Interviewer: How does a helical minibinder grip a surface where greasy side chains sit among charges and exposed loop backbone? The target is a nucleotidyltransferase family protein.

Its sequence is: MRDKLNFLKLFSAMNKKKVRYLVAGGVAVNLYGIERATGDIDIVVHLERHNIKKFVEVMKELGFRPKVPVKLEELASKEMREEWVREKGMKVFSLYDPQNPYFLLDVFVEEPFDFDKVYEERKSIKAGNIRIPLVPIKRLIEMKKKVGRPQDIADVYYLKKIEKEWGDE

The starting binder, 80 residues long, is: MNALEFMQYVFRFVRKNYRRMTKDERDMLKVLGVMYALLYHQHERAAGRDARMPREFRREYERIAREYERYKRKVLRRIG

In silico complex, binder last:
Amino acid sequence: MRDKLNFLKLFSAMNKKKVRYLVAGGVAVNLYGIERATGDIDIVVHLERHNIKKFVEVMKELGFRPKVPVKLEELASKEMREEWVREKGMKVFSLYDPQNPYFLLDVFVEEPFDFDKVYEERKSIKAGNIRIPLVPIKRLIEMKKKVGRPQDIADVYYLKKIEKEWGDE
Amino acid sequence: MNALEFMQYVFRFVRKNYRRMTKDERDMLKVLGVMYALLYHQHERAAGRDARMPREFRREYERIAREYERYKRKVLRRIG
Repeated sequence: MRDKLNFLKLFSAMNKKKVRYLVAGGVAVNLYGIERATGDIDIVVHLERHNIKKFVEVMKELGFRPKVPVKLEELASKEMREEWVREKGMKVFSLYDPQNPYFLLDVFVEEPFDFDKVYEERKSIKAGNIRIPLVPIKRLIEMKKKVGRPQDIADVYYLKKIEKEWGDE
Repeated sequence: MNALEFMQYVFRFVRKNYRRMTKDERDMLKVLGVMYALLYHQHERAAGRDARMPREFRREYERIAREYERYKRKVLRRIG
């Protein structure tokens, strides 16, 4: 039986294929040390053509499907992503596993920062031999300020407190 | 124990022993807390009600909780 929740398997598969990505959103907040409810995994994938194609391959291997009625391969097309932003106001491209449709993986359709620069500053979380790259805490704070929903504002407050008390590990 | 309670339980241990733990130890414990929370959230979505927890989800909660306790004991033995 397929494991219904093993986000380590997700990260392991992406790392094995050398996909460049950064974890953001609520999971990143949690891994910085803030206990908060979270249910989805948000990631920033380097949208450079070769990298995003590798990401799509991993999604196919893991059995993920788009939440919207488009082909998964279209995520690798800059033209298609620009159309989705323009026509639908899309911020994230949601993927789900048909064997567990309650598990969402949300991928930013536009890079919210200079990916190469931010990636160099990534925070690495280690679980056994699996590394989980996080958006740096200062950048995560900036991203949440831009969105500005009540949960994002709360996250900013606690992230700033973590930054002062724990340092950026 | 619900998702938030378990994560609080884990993160309190990490904060209490922060300076005596390695980064790898802190990371592993936090990841276990997150795994539990994500599994709990998926269970809530699947069940629609908390009265019915599929056996598969319960076994995974218990597995993650056991892994946490095993790793916590390993850390405690090292730090005294």

Designer: Binder helix 1 runs along the target's loop around E35, helix 2 crosses its hydrophobic F7, V27 and L31, and helix 3 touches near its N-terminus. All structures and binding effects here are computed, not measured.

Interviewer: What does R15Y/Y18A/K23H/M35D do to the binder?

Designer: Predicted affinity stays about level, so the parent sequence stands. Y15 trades a salt bridge with target E35 for a hydrogen bond to the G33 backbone and packing on W166. A18 still touches target W166 but loses E169, H23 loses the target's S124 backbone, and D35 loses its L8. Gains may offset losses.

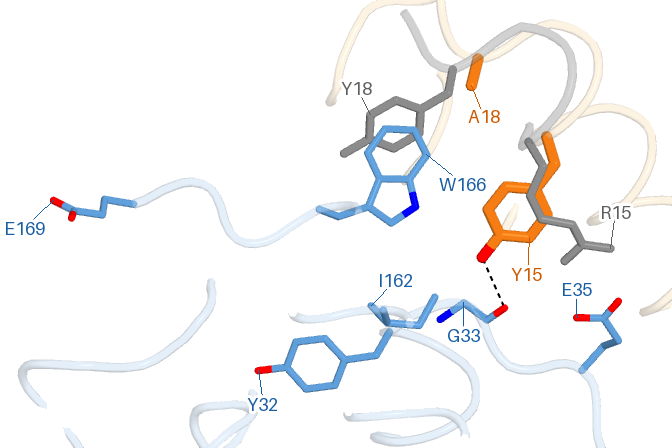
R15Y and Y18A near target G33, E35, W166 and E169, with old side chains gray, new ones orange and the target blue. Here and below, any dashes link polar atoms that lie close in one sampled model; some don't hold up in repeat predictions, and the text doesn't count them.

Interviewer: And M7V/Y18Q/R26N/D27I?

Designer: Predicted affinity decreases sharply. Q18 and N26 both lose target E169, I27 drops the hydrogen bond to the target's K126 backbone, and V7 no longer reaches target N30. Those polar losses probably matter, though no single substitution can be blamed.

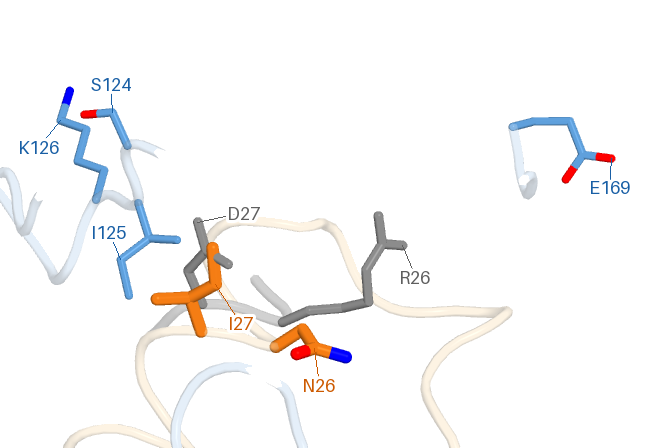
D27I and R26N beside target I125, K126 and E169.

Interviewer: What about K30Y, in helix 2?

Designer: It increases predicted affinity and enters the parent sequence. The lysine hydrogen-bonds to the target's L31 backbone. Tyrosine gives that up but lies against both L31 and G33, suggesting that a flat ring suits the surface beside a glycine.

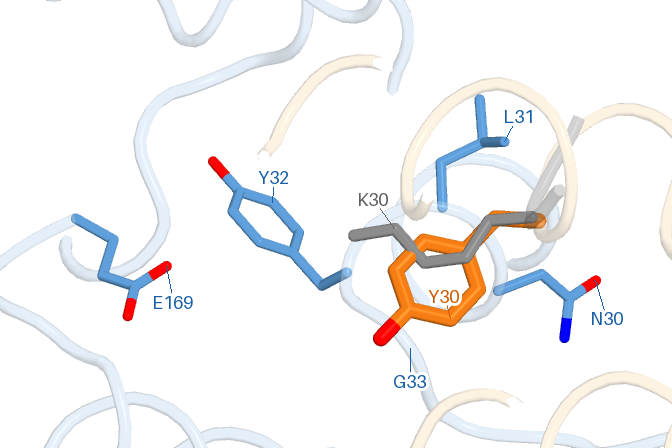
K30Y with target L31 and G33.

Interviewer: How does M7E fare in helix 1?

Designer: Predicted affinity decreases. Methionine rests on target N30 and E35. Glutamate gains a hydrogen bond to N30, but putting a negative charge beside E35 plausibly costs more.

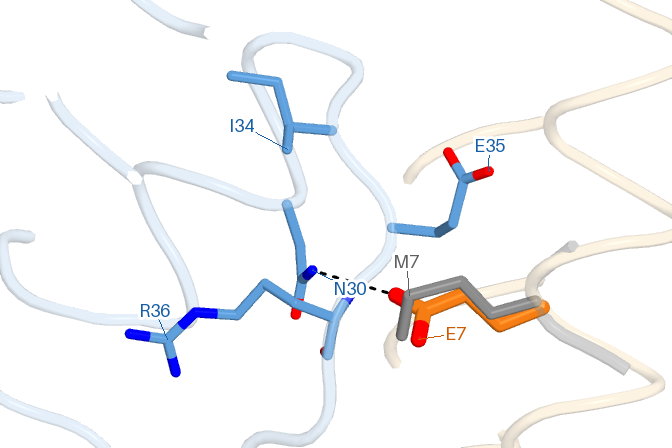
M7E near target N30 and E35.

Interviewer: Take F11V/R15Y/L38D/Q42R.

Designer: There is little change in predicted affinity, and the variant is set aside. V11 covers less of the target's loop, D38 keeps only F7 from leucine's broad contact patch, and R42 loses the hydrogen bond to target N100. Y15 reaches target I162 and W166, perhaps compensating.

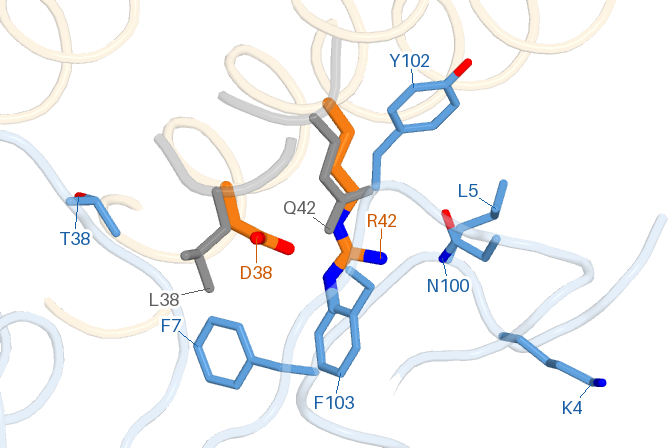
Q42R and L38D among target F7, T38, N100, Y102 and F103.

Interviewer: What happens with D27F?

Designer: A decrease in predicted affinity follows. Phenylalanine still touches target I125 but cannot hydrogen-bond to the K126 backbone. Nearby, binder K23 and D24 also lose their bonds to target S124 and K126. This strand seems to need a polar partner.

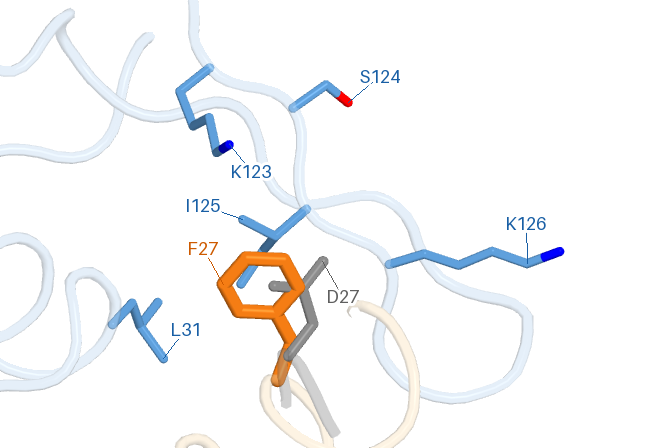
D27F against target I125 and K126.

Interviewer: And Y18R?

Designer: Predicted affinity is essentially unchanged, so tyrosine stays. Arginine preserves its contact with target W166 and forms a salt bridge with E169. The cost of stripping water from both charges may cancel that gain.

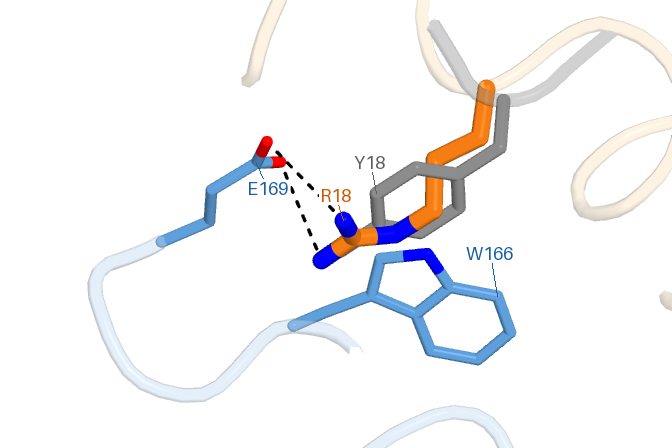
Y18R beside target W166 and E169.

Interviewer: What of V34I/R45K/E56D, which all conserve chemical character?

Designer: Together they decrease predicted affinity. I34 loses target V27, and the shorter D56 loses target K4. K45 still touches target Y102 but lacks arginine's bonds to that backbone and to D40. Similar chemistry need not give the same geometry.

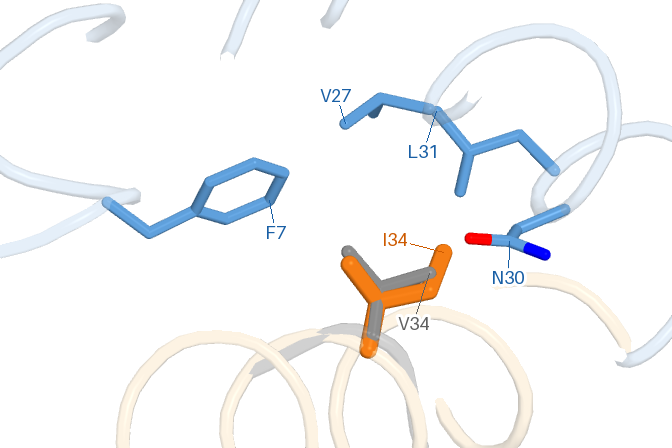
V34I among target F7, V27, N30 and L31.

Interviewer: How about M7T/Y18W/R26K?

Designer: The decrease in predicted affinity is large. T7 only grazes target E35, W18 scarcely meets W166 or E169, and K26 fails to keep the E169 salt bridge despite its charge. Both variants replacing binder R26 fare badly, but both also alter positions 7 and 18.

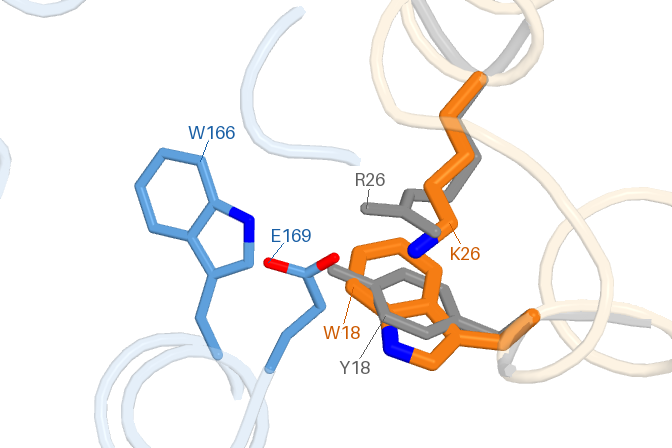
Y18W and R26K near target W166 and E169.

Interviewer: What does Y18S do alone?

Designer: Predicted affinity decreases. Serine makes no lasting contact where tyrosine meets target W166 and E169. Touching W166 may be what counts, since alanine and arginine manage it in variants that hold level.

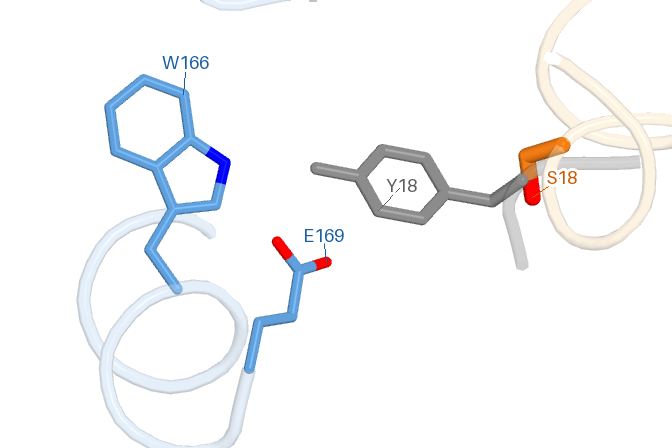
Y18S with target W166 and E169.

Interviewer: And F11H/M35N/H41Y/R45V?

Designer: This combination decreases predicted affinity. H11 hydrogen-bonds to target G33 and E35 but surrenders packing on N30 and I34. N35 loses target L5 and L8, while Y41 touches G39 just as histidine does. V45 cannot make arginine's bonds to target D40 and Y102, another possible cost.

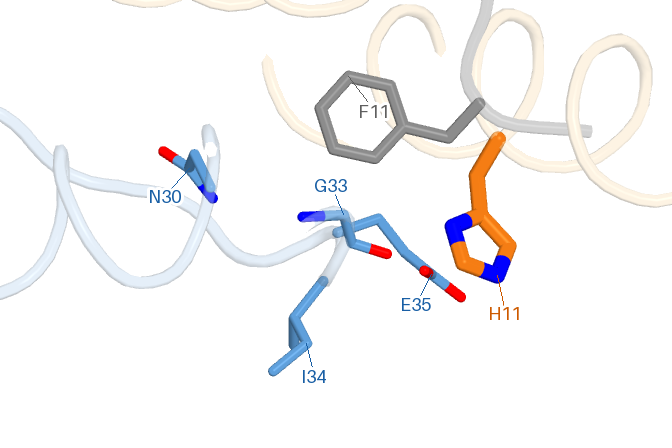
F11H along target N30, G33, I34 and E35.

Interviewer: What comes of V34Y?

Designer: Predicted affinity decreases with it. Tyrosine keeps valine's hydrophobic partners and adds target T38, yet binder Y18, Y30 and M35 lose contacts with target E169, L31 and L5, respectively. The bulky ring may disturb the binder's seating.

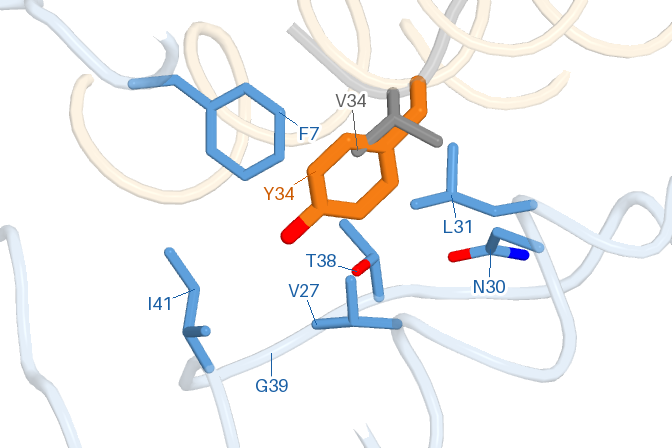
V34Y among target F7, V27, L31 and T38.

Interviewer: Consider F11L/M35Q/H41I/R63E.

Designer: Predicted affinity increases, making this the parent sequence. L11 retains target G33, I34 and E35, and Q35 retains F7 and L8. I41 extends beyond target G39 to A37 and T38, while E63 makes no stable contact. Binder R15 and R45 gain backbone hydrogen bonds to target G33 and G39. A closer fit along the loop is plausible, but the credit is shared.

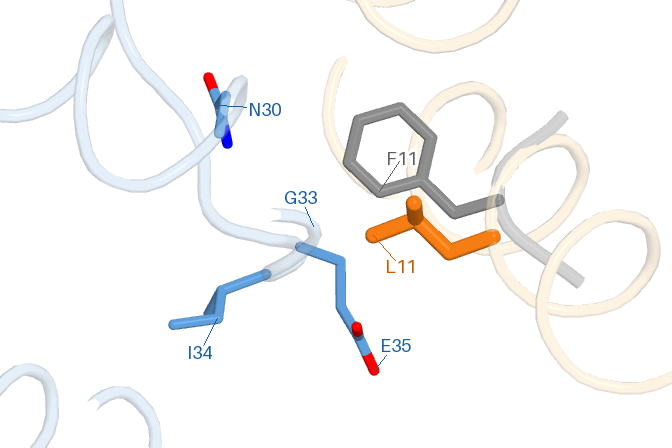
F11L beside target G33, I34 and E35.

Interviewer: What about Y18R/Y30K/A37S?

Designer: They increase predicted affinity, and all are carried forward. R18 adds a salt bridge with target E169, and the restored K30 trades contact with G33 for its hydrogen bond to L31. S37 hydrogen-bonds to the target's T38 backbone, which alanine's side chain cannot do. Binder R12 also pairs with target E35. Since Y18R alone is neutral and K30Y helps earlier, S37 or the changed context may be responsible.

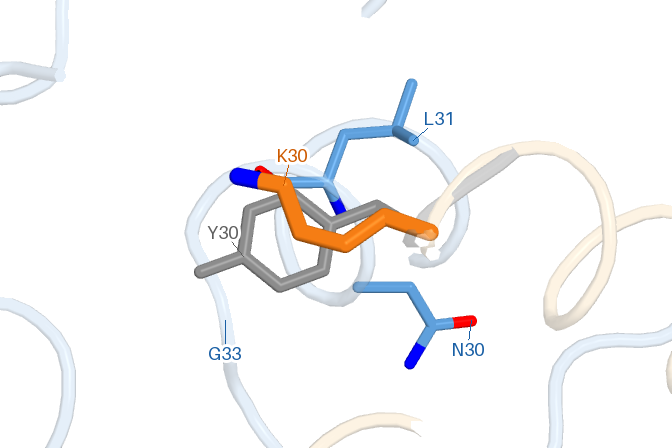
Y30K near target N30, L31 and G33.

Interviewer: And L11D/D27Q/M53D?

Designer: Predicted affinity decreases steeply. D11 loses target G33 and I34 and puts a like charge beside E35, whose salt bridge with binder R12 disappears. D53 abandons methionine's packing on target N100 and Y102. Q27 keeps aspartate's contacts, so the new acids are the likelier causes.

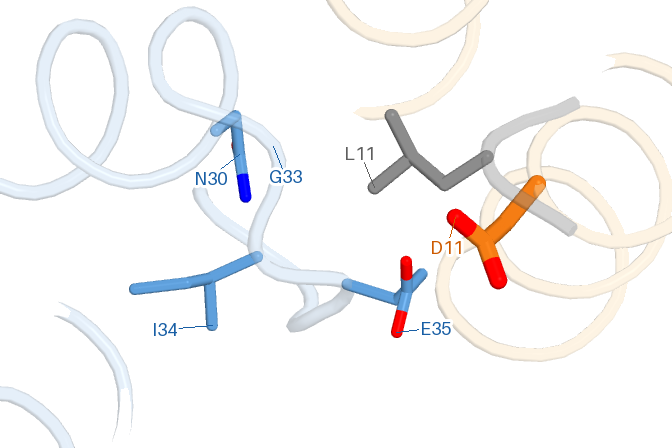
L11D facing target G33, I34 and E35.

Interviewer: Which design comes out best overall?

Designer: The one carrying F11L/Y18R/M35Q/A37S/H41I/R63E, with position 30 back to lysine. Its predicted affinity increases greatly over the start, and its interface is modelled with confidence.

The sequence is: MNALEFMQYVLRFVRKNRRRMTKDERDMLKVLGVQYSLLYIQHERAAGRDARMPREFRREYEEIAREYERYKRKVLRRIG

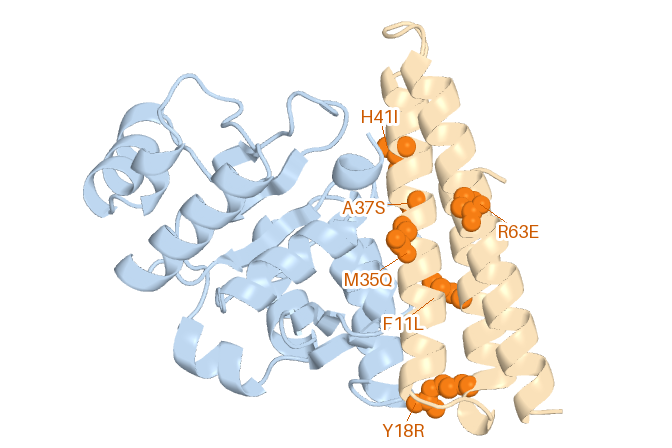
The whole final complex, with the target pale blue, the binder pale orange and side chains that differ from the start as orange spheres.

Interviewer: So what does this target want from a binder?

Designer: The predictions favor a compact hydrophobic center, with binder V31, V34 and L38 on the patch around target F7, though one variant tolerates losing L38. Along the target's loop, they favor nonpolar side chains at binder positions 7, 11 and 41, with S37 bonding to the backbone. Binder M53 covers target N100 and Y102.

Around that center, the best design sets arginines against target acids: R12 and R15 at E35, R18 and R26 at E169, and R45 at D40. Binder position 18 seems to need contact with target W166, position 27 a hydrogen-bonding partner for the K126 backbone, and position 30 can take lysine or tyrosine.

The predictions disfavor acids near target E35, extra bulk at binder position 34 and hydrophobes at 27. Variants replacing binder R26 or R45 also fare worse, even with lysine, although those substitutions never appear alone.